Biochemist: The target is a TonB family protein from Burkholderiaceae, possibly a single domain of it: MQVSAPKNVPTLQCNFVKPDYPSMSRRRGESGTAYIHFVVGVTGKIESVDLEKSSGYPRLDDAARDAMRSTTCRPYIENGQAIRAARTQPYNFGLTD

The starting binder is an antibody Fv: VH: QVQLQESGPGLVKPSETLSLTCTVSGFSVSRHQWHWVRQAPGKGLEWLGVIRPRGSTTYNTPFTSRLTISVDTSKNQFSLKLSSVTAADTAVYYCAREEGGSLDHWGQGTLVTVSS VL: EIVLTQSPDFQSVTPKEKVTITCRASQSVIMALHWYQQKPDQSPKLLIKHAEYLESGIPSRFSGSGSGTDFTLTINSLEAEDAATYYCQQSYNKISTFGQGTKLEIK

Predicted structure:
Amino acid sequence: MQVSAPKNVPTLQCNFVKPDYPSMSRRRGESGTAYIHFVVGVTGKIESVDLEKSSGYPRLDDAARDAMRSTTCRPYIENGQAIRAARTQPYNFGLTD
Amino acid sequence: QVQLQESGPGLVKPSETLSLTCTVSGFSVSRHQWHWVRQAPGKGLEWLGVIRPRGSTTYNTPFTSRLTISVDTSKNQFSLKLSSVTAADTAVYYCAREEGGSLDHWGQGTLVTVSS
Amino acid sequence: EIVLTQSPDFQSVTPKEKVTITCRASQSVIMALHWYQQKPDQSPKLLIKHAEYLESGIPSRFSGSGSGTDFTLTINSLEAEDAATYYCQQSYNKISTFGQGTKLEIK
């Protein structure tokens, strides 16, 4: 077994994608924050996307997962080597006045 | 734009019920979660509870038997009742709006003193 | 119950210096950690949401970092008006909690 567990890191350099607010959720007044745990592989590609804490609404959670899947990151370098790195990203879906 | 204002008696006798109302303007009370937080003189912030758009509530553990939070959508208000008060309940009481977990708008606070 | 412990309780600081305040959670709150500023006789004001996101209208000298159990609020180049008490708050659990507060005073 040569695959190391990803390291939780304090920052990652990523082009996070803003999720699309689902139109049905906006009409129904659904809001909240989804927390997505993600792993960046040694090439900078997203290797996993997991819902760590639900926004309270599956439709919003799916939008958050989709936004994370569209994200690109720089590889995380430690001691001159790219390693697998993990972090959590909040996605807030707020209703406006 | 969004404004919250606490109102109610500033003096309450021991063993009676403390009753406060938060009037919300610039935003519908039915679209967000609404919190009560208090602060005893010289002390830190203490979270009391929350009411959600459909009326469900969560109360901080020490208050589950004494605290009631309710909403009146026709008046765009939500309220707090704390029964059987003692001097330990003397505090500034704040109402606040939740946005995605954080409390982004706060009322100015109202001091309630529990004294004979 | 998730206990939030802030450090230091009190700090006397010089204008223009960098200030760091920490908040440690008794269990992971992931990124559901928020920072507030409260000046004497005023309501708390939201500064930082979700550990690192600056609230609209808050000066850029304020920043936040951390995840899980260890969180930091940083003020780069302290201003006189930053004298206040600072609180962290977690929204991870249904029952929210605040840290005990960190009071900053200007020398």
């Amino acid at each position: 077994m040569q695959v190391s567990a990803p390291k939780n890191v304090p920052t990652l350099q990523c082009n996070f994608v803003k999720p699309d607010y689902p139109s049905m959720s906006r009409r129904r007044g659904e809001s909240g924050t989804a927390y997505i745990h993600f792993v960046v592989g040694v090439t900078g590609k997203i290797e996993s996307v997991d819902l760590e804490k639900s926004s309270g609404y599956p439709r919003l959670d799916d939008a958050a997962r989709d936004a994370m899947r569209s994200t690109t990151c720089r590889p995380y370098i430690e001691n001159g080597q790219a390693i697998r790195a993990a972090r959590t990203q909040p996605y807030n879906f707020g209703l406006t006045d | 734009q969004v404004q919250l204002q606490e109102s109610g008696p500033g003096l309450v006798k021991p063993s009676e019920t403390l009753s406060l109302t938060c009037t919300v303007s610039g935003f519908s009370v039915s679209r967000h979660q609404w919190h009560w937080v208090r602060q005893a003189p010289g002390k830190g912030l203490e979270w009391l509870g929350v009411i959600r758009p459909r009326g469900s509530t969560t109360y901080n553990t020490p208050f589950t038997s004494r605290l009631t939070i309710s909403v009146d959508t026709s008046k765009n208000q939500f309220s707090l009742k704390l029964s059987s008060v003692t001097a330990a309940d003397t505090a500034v009481y704040y109402c606040a709006r939740e946005e995605g977990g954080s409390l982004d708008h706060w009322g100015q606070g109202t001091l309630v003193t529990v004294s004979s | 119950e998730i206990v939030l412990t802030q450090s230091p309780d009190f700090q006397s600081v010089t204008p223009k210096e960098k200030v760091t305040i920490t908040c440690r959670a008794s269990q992971s709150v992931i990124m559901a950690l928020h920072w507030y500023q409260q000046k004497p006789d005023q309501s708390p004001k939201l500064l930082i949401k979700h550990a690192e996101y600056l609230e609209s209208g808050i000066p850029s000298r304020f920043s936040g970092s951390g995840s899980g159990t260890d969180f930091t609020l940083t003020i780069n180049s302290l201003e006189a008006e930053d004298a206040a008490t600072y609180y962290c708050q977690q929204s991870y659990n249904k029952i929210s909690t605040f840290g005990q507060g960190t009071k900053l005073e200007i020398k």

How does it sit on the target?

Structural biologist: The structures and the direction of every binding change are computed, and none is confirmed experimentally. H: and L: mark the binder's heavy and light chains, each numbered sequentially; target residues have no prefix.

The light chain lies against the target's strands. L:I30, L:M31 and L:A32 gather around Y35, which also hydrogen-bonds to L:H50. L:E52 forms a salt bridge with R87, L:Y53 meets Q89 and P90, and L:Y92 rests on K53. In CDR-H3, H:E99 hydrogen-bonds to N92 and the H:G100 backbone to T33. CDR-H1 reaches the target's C-terminal tail through H:F27 and H:R31. This design is our reference until a step improves on it.

Biochemist: What does the mutation H:R31Q do?

Structural biologist: It is predicted to destabilize the complex severely. The arginine hydrogen-bonds to the T96 backbone, whereas the glutamine variant cannot be placed reliably on the target. Glutamine can donate hydrogen bonds too, so it may lack the necessary reach or charge.

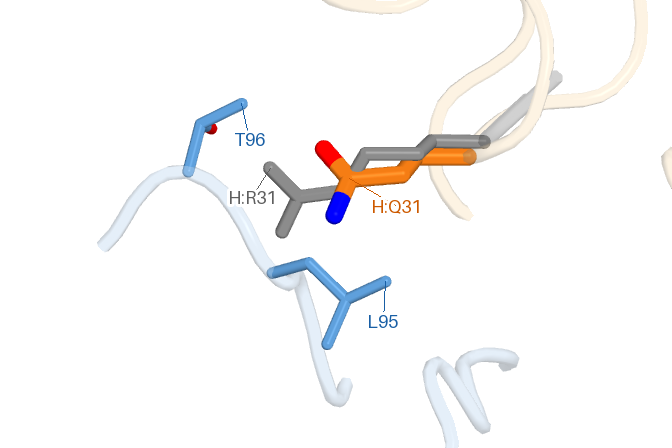
H:R31Q near L95 and T96, with the old side chain gray, the new one orange and target residues blue. The close-ups each come from a single predicted structure, whose polar contacts are dashed; the text goes by what most predictions agree on, which may be fewer bonds.

Biochemist: And H:R31L?

Structural biologist: Strong destabilization is predicted again, with no dependable binding arrangement. Leucine is shorter, uncharged and has no side-chain donor for T96, which suggests that a hydrophobic group cannot stand in for this arginine.

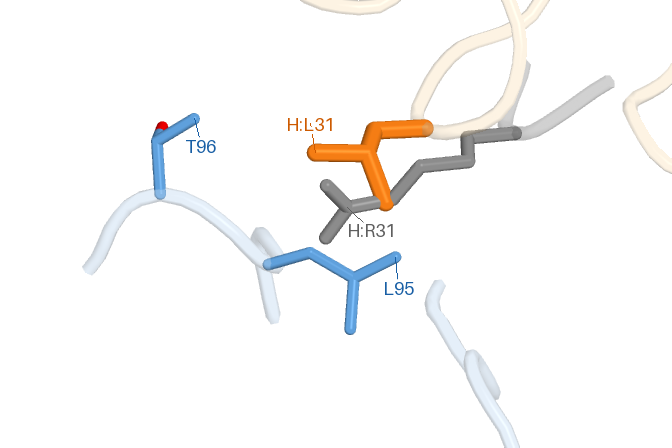
H:R31L beside target residues L95 and T96.

Biochemist: What about L:Y53F, in CDR-L2?

Structural biologist: That is predicted to destabilize the complex greatly. Tyrosine hydrogen-bonds to Q89 and lies against P90. Phenylalanine keeps the ring without the hydroxyl, and a ring lacking its polar anchor may fit poorly here, but the variant's placement is too uncertain to tell.

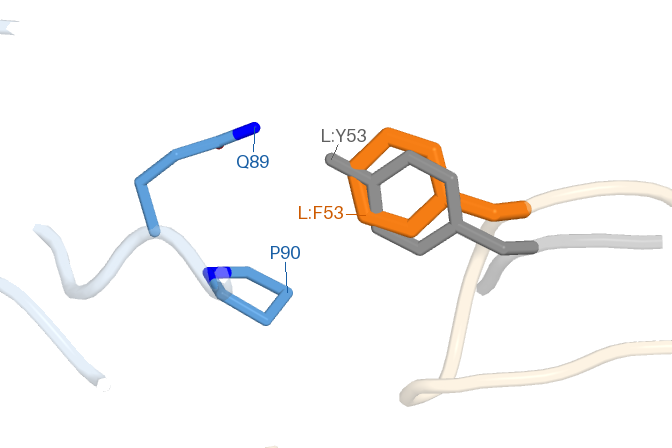
L:Y53F with target residues Q89 and P90.

Biochemist: How does H:S28I fare in CDR-H1?

Structural biologist: It is predicted to stabilize the complex and becomes the reference. Serine has no lasting target contact, while isoleucine packs against D97 and hydrogen-bonds to it through its own backbone. H:H32 also gains packing and a hydrogen bond with D97, as H:F27 loses its packing there. The branched side chain may help settle the loop against the tail.

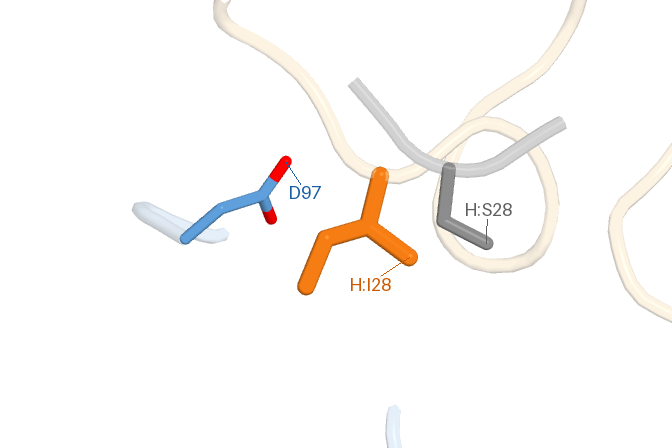
H:S28I next to target residue D97.

Biochemist: What happens with L:M31D, in CDR-L1?

Structural biologist: The prediction is a large destabilization. In the reference, methionine nestles against Y35 and T88; with aspartate, no trustworthy model of the complex emerges. A short, charged side chain would probably lose that packing and be costly to strip of water.

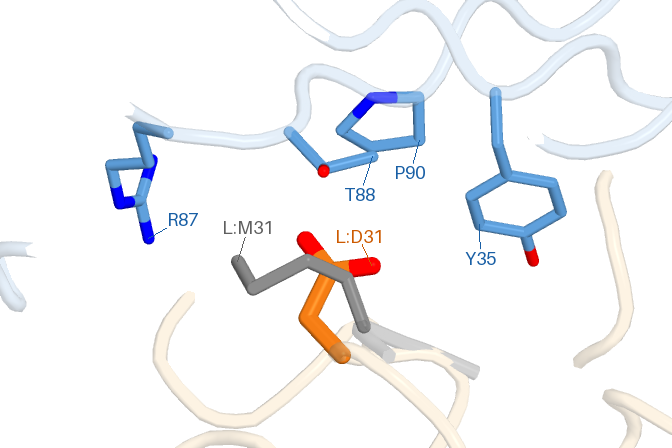
L:M31D among target residues Y35, R87, T88 and P90.

Biochemist: And L:Y53V?

Structural biologist: Valine is predicted to destabilize the complex. It loses the Q89 hydrogen bond and the P90 packing without finding another partner. The penalty is milder than phenylalanine's, although the reference differs, so the missing hydroxyl alone is unlikely to explain both results.

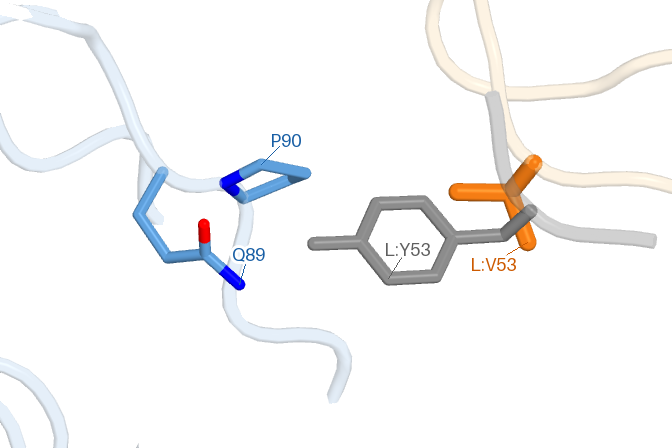
L:Y53V alongside target residues Q89 and P90.

Biochemist: What does L:Y53W do at the same spot?

Structural biologist: It is predicted to destabilize the complex sharply. Tyrosine's contacts with Q89 and P90 give way to an unresolved binding geometry. Perhaps an ill-fitting ring is more disruptive here than a small residue that simply leaves the surface uncovered.

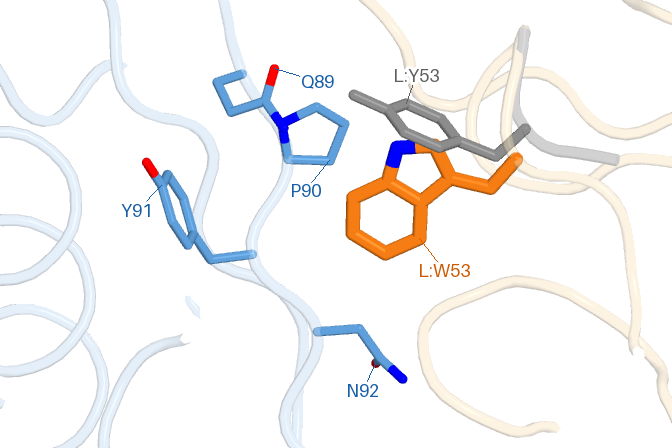
L:Y53W near target residues Q89, P90, Y91 and N92.

Biochemist: What comes of the pair H:F27Y/H:G100E?

Structural biologist: Together they are predicted to destabilize the complex heavily. In the reference, H:F27 only grazes D97 and the H:G100 backbone hydrogen-bonds to T33. The double mutant has no convincing docked position. Glutamate could crowd the spot where glycine approaches the strand, but this step cannot separate the two mutations.

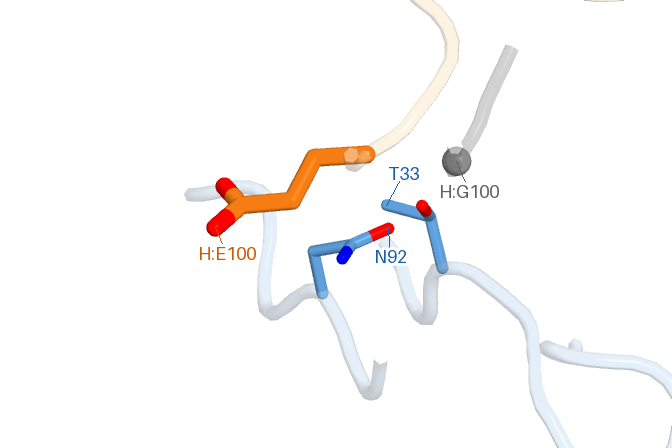
H:G100E with target residues T33 and N92.

Biochemist: How about H:R31K?

Structural biologist: Lysine is predicted to destabilize the complex. In the current reference, arginine forms a salt bridge with D97; lysine instead hydrogen-bonds to the T96 backbone. Elsewhere, L:H50 shifts its packing from T33 to Y35. Given the larger penalties for glutamine and leucine, positive charge seems to help, with arginine's broad guanidinium group best suited to the tail.

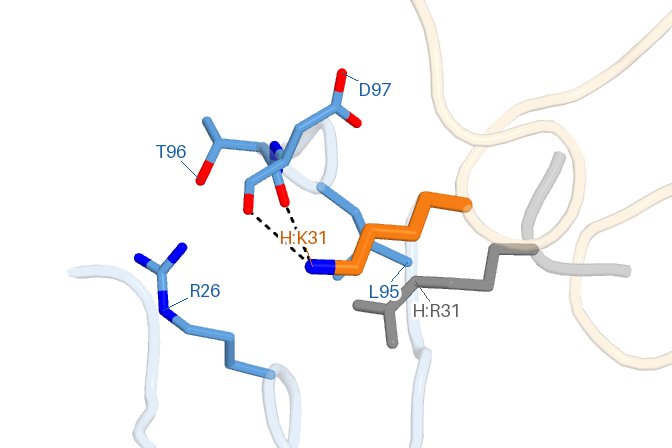
H:R31K amid target residues R26, L95, T96 and D97.

Biochemist: What is the effect of L:I30Y?

Structural biologist: A major destabilization is predicted. This CDR-L1 isoleucine fits against Y35, E52 and K53 of the target. Tyrosine may be too long and rigid for that space, though the variant yields no reliable structure in which to check.

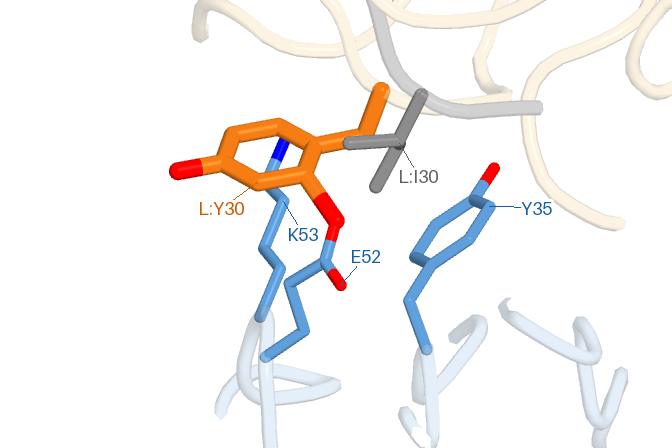
L:I30Y beside target residues Y35, E52 and K53.

Biochemist: And next door, L:M31Y?

Structural biologist: It too is predicted to destabilize the complex greatly, and how it would sit remains unclear. Methionine can bend to fit Y35 and T88. Taken with aspartate, tyrosine suggests that this site prefers a flexible, nonpolar side chain.

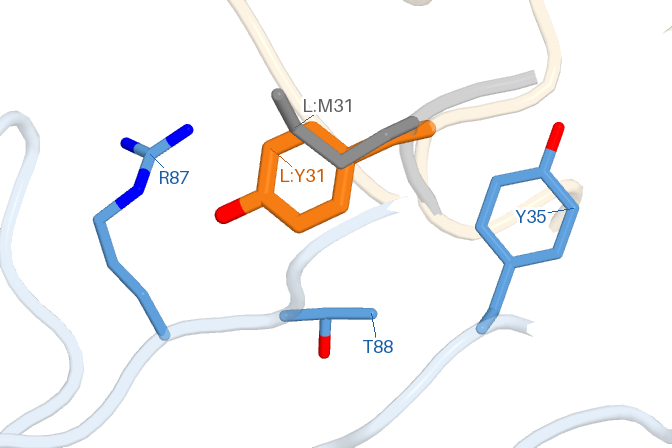
L:M31Y near target residues Y35, R87 and T88.

Biochemist: What does H:E99D do in CDR-H3?

Structural biologist: This mutation is predicted to stabilize the complex, and it joins H:S28I in the reference. Both acids hydrogen-bond to N92, so the contacts alone do not explain the gain. Aspartate, one methylene shorter, might make that bond with less loss of freedom.

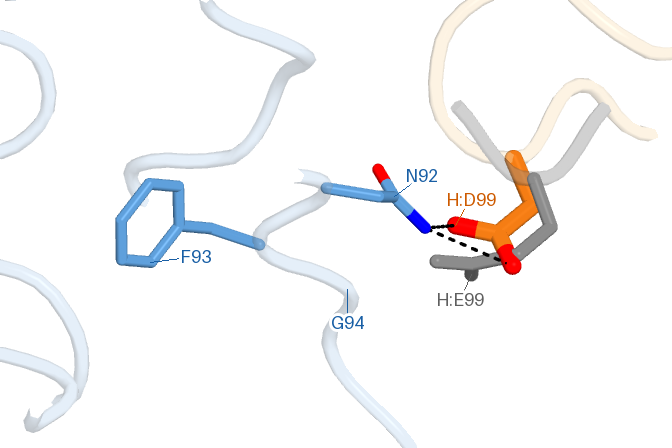
H:E99D with target residues N92, F93 and G94.

Biochemist: What about H:F27R?

Structural biologist: Stabilization of the complex is predicted, so the arginine is carried forward. Phenylalanine only brushes L95 and D97, whereas arginine hydrogen-bonds to the T96 backbone and lies along T96 and D97. H:I28 also gains a backbone-to-backbone hydrogen bond with D97, and H:R31 now packs against L95 and D97. A long, positive donor plausibly suits this acidic tail and its exposed carbonyls.

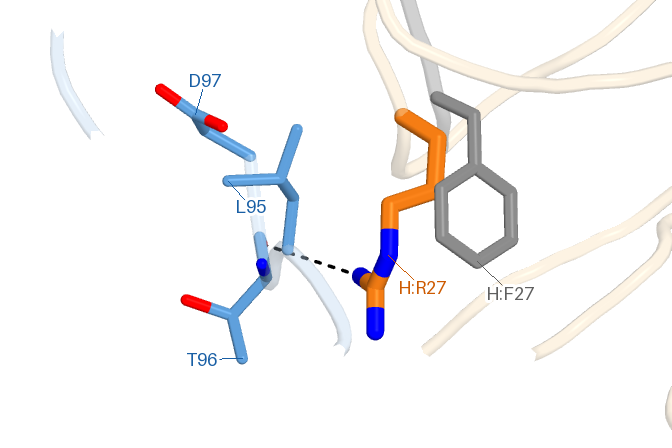
H:F27R alongside target residues L95, T96 and D97.

Biochemist: And H:R54G/L:N93D?

Structural biologist: The pair is predicted to stabilize the complex, and both enter the reference. Neither position, in CDR-H2 and CDR-L3 respectively, touches the target consistently before or after, so contacts offer no explanation. Loop shape or overall charge could matter, and neither mutation can be credited alone.

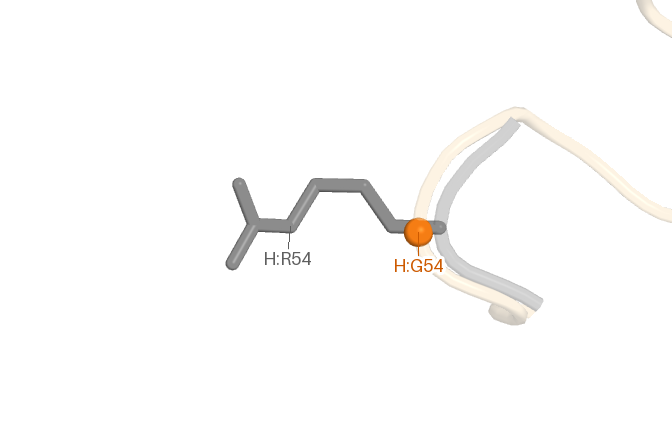
H:R54G, with no target residue close enough to be drawn.

Biochemist: How does L:M31F compare with that reference?

Structural biologist: It is predicted to destabilize the complex strongly. Methionine's fit against Y35 and T88 is replaced by no well-defined binding mode. Since phenylalanine is nonpolar too, hydrophobicity appears insufficient, and methionine's slim, flexible shape probably matters.

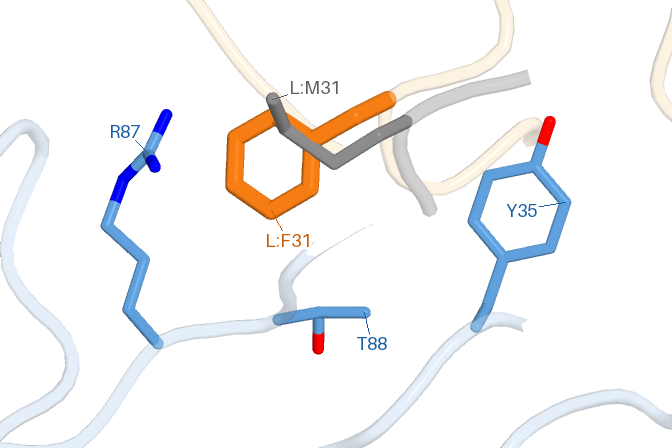
L:M31F among target residues Y35, R87 and T88.

Biochemist: What does L:Y53V do in this background?

Structural biologist: Predicted stability is essentially unchanged, and the reference keeps tyrosine. Valine again gives up the Q89 hydrogen bond and P90 packing, now without the earlier penalty. The mutations adopted since then may make the complex less dependent on this patch.

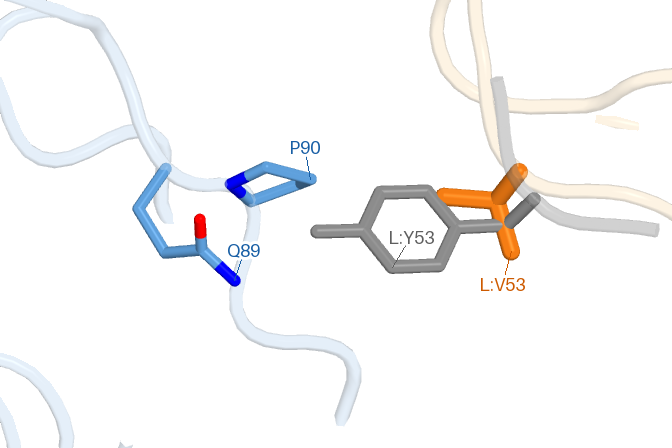
L:Y53V near target residues Q89 and P90.

Biochemist: What happens with H:G100N?

Structural biologist: Asparagine is predicted to destabilize the complex severely. Where glycine offers just its backbone to T33, asparagine packs against G32 and N92 and hydrogen-bonds to T33 and to the backbones of T33 and F93. L:H50 gains packing with Y35 as well, but H:D99 loses its hydrogen bond to N92. A side chain here may displace a more valuable interaction, which would also fit the earlier pair containing H:G100E. More contacts need not mean a better interface.

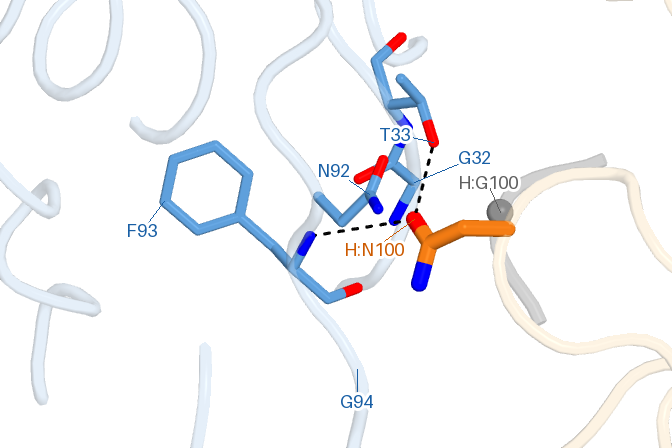
H:G100N amid target residues G32, T33, N92, F93 and G94.

Biochemist: And L:H50I, in CDR-L2?

Structural biologist: A large destabilization of the complex is predicted. Histidine packs against T33 and P90 and hydrogen-bonds to Y35, while isoleucine retains only P90. At the tail, H:R27 loses its D97 packing, H:I28 its backbone-to-backbone bond with D97, and H:R31 its L95 packing. The flat, polar ring may therefore help position the whole Fv.

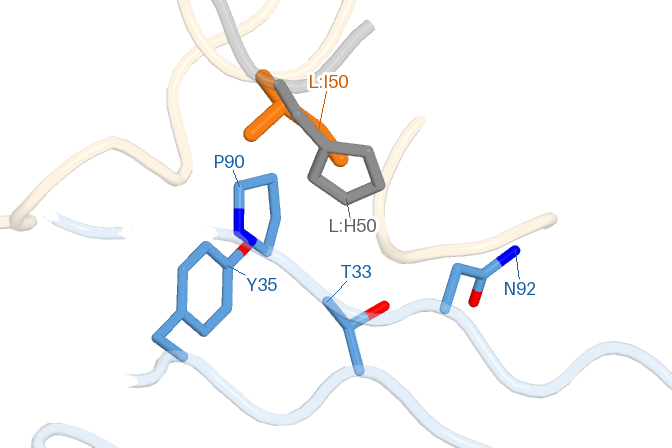
L:H50I with target residues T33, Y35, P90 and N92.

Biochemist: Which design comes out best overall?

Structural biologist: The one carrying H:F27R/H:S28I/H:R54G/H:E99D/L:N93D. Its complex is predicted to be far more stable than the starting one, and its interface is modelled with confidence: VH: QVQLQESGPGLVKPSETLSLTCTVSGRIVSRHQWHWVRQAPGKGLEWLGVIRPGGSTTYNTPFTSRLTISVDTSKNQFSLKLSSVTAADTAVYYCAREDGGSLDHWGQGTLVTVSS VL: EIVLTQSPDFQSVTPKEKVTITCRASQSVIMALHWYQQKPDQSPKLLIKHAEYLESGIPSRFSGSGSGTDFTLTINSLEAEDAATYYCQQSYDKISTFGQGTKLEIK

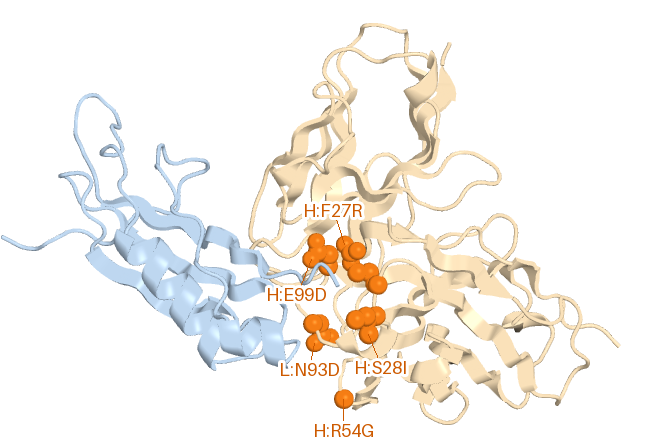
The whole final complex, with the target pale blue, the binder pale orange and side chains that differ from the start as orange spheres.

Biochemist: So what does this target want from a binder?

Structural biologist: At the L95 to D97 tail, the predictions favor long, positive donors, H:R27 and H:R31, with H:I28 supplying packing and a backbone hydrogen bond. In CDR-H3 they favor a short acid, H:D99, facing N92, and H:G100 for a close backbone approach to T33. H:G54 and L:D93 are supported only as a pair.

Around Y35, they favor compact, branched L:I30, flexible, nonpolar L:M31 and the hydrogen-bonding ring of L:H50. The salt bridge from L:E52 to R87 persists, though no step tests it. L:Y53 suits Q89 and P90, with valine tolerated only in the later background.

They argue against replacing H:R31, even with lysine, adding a side chain at H:G100, or putting isoleucine at L:H50. They also disfavor aromatic bulk at L:I30 or L:M31, an acid at L:M31, and phenylalanine or tryptophan in place of L:Y53.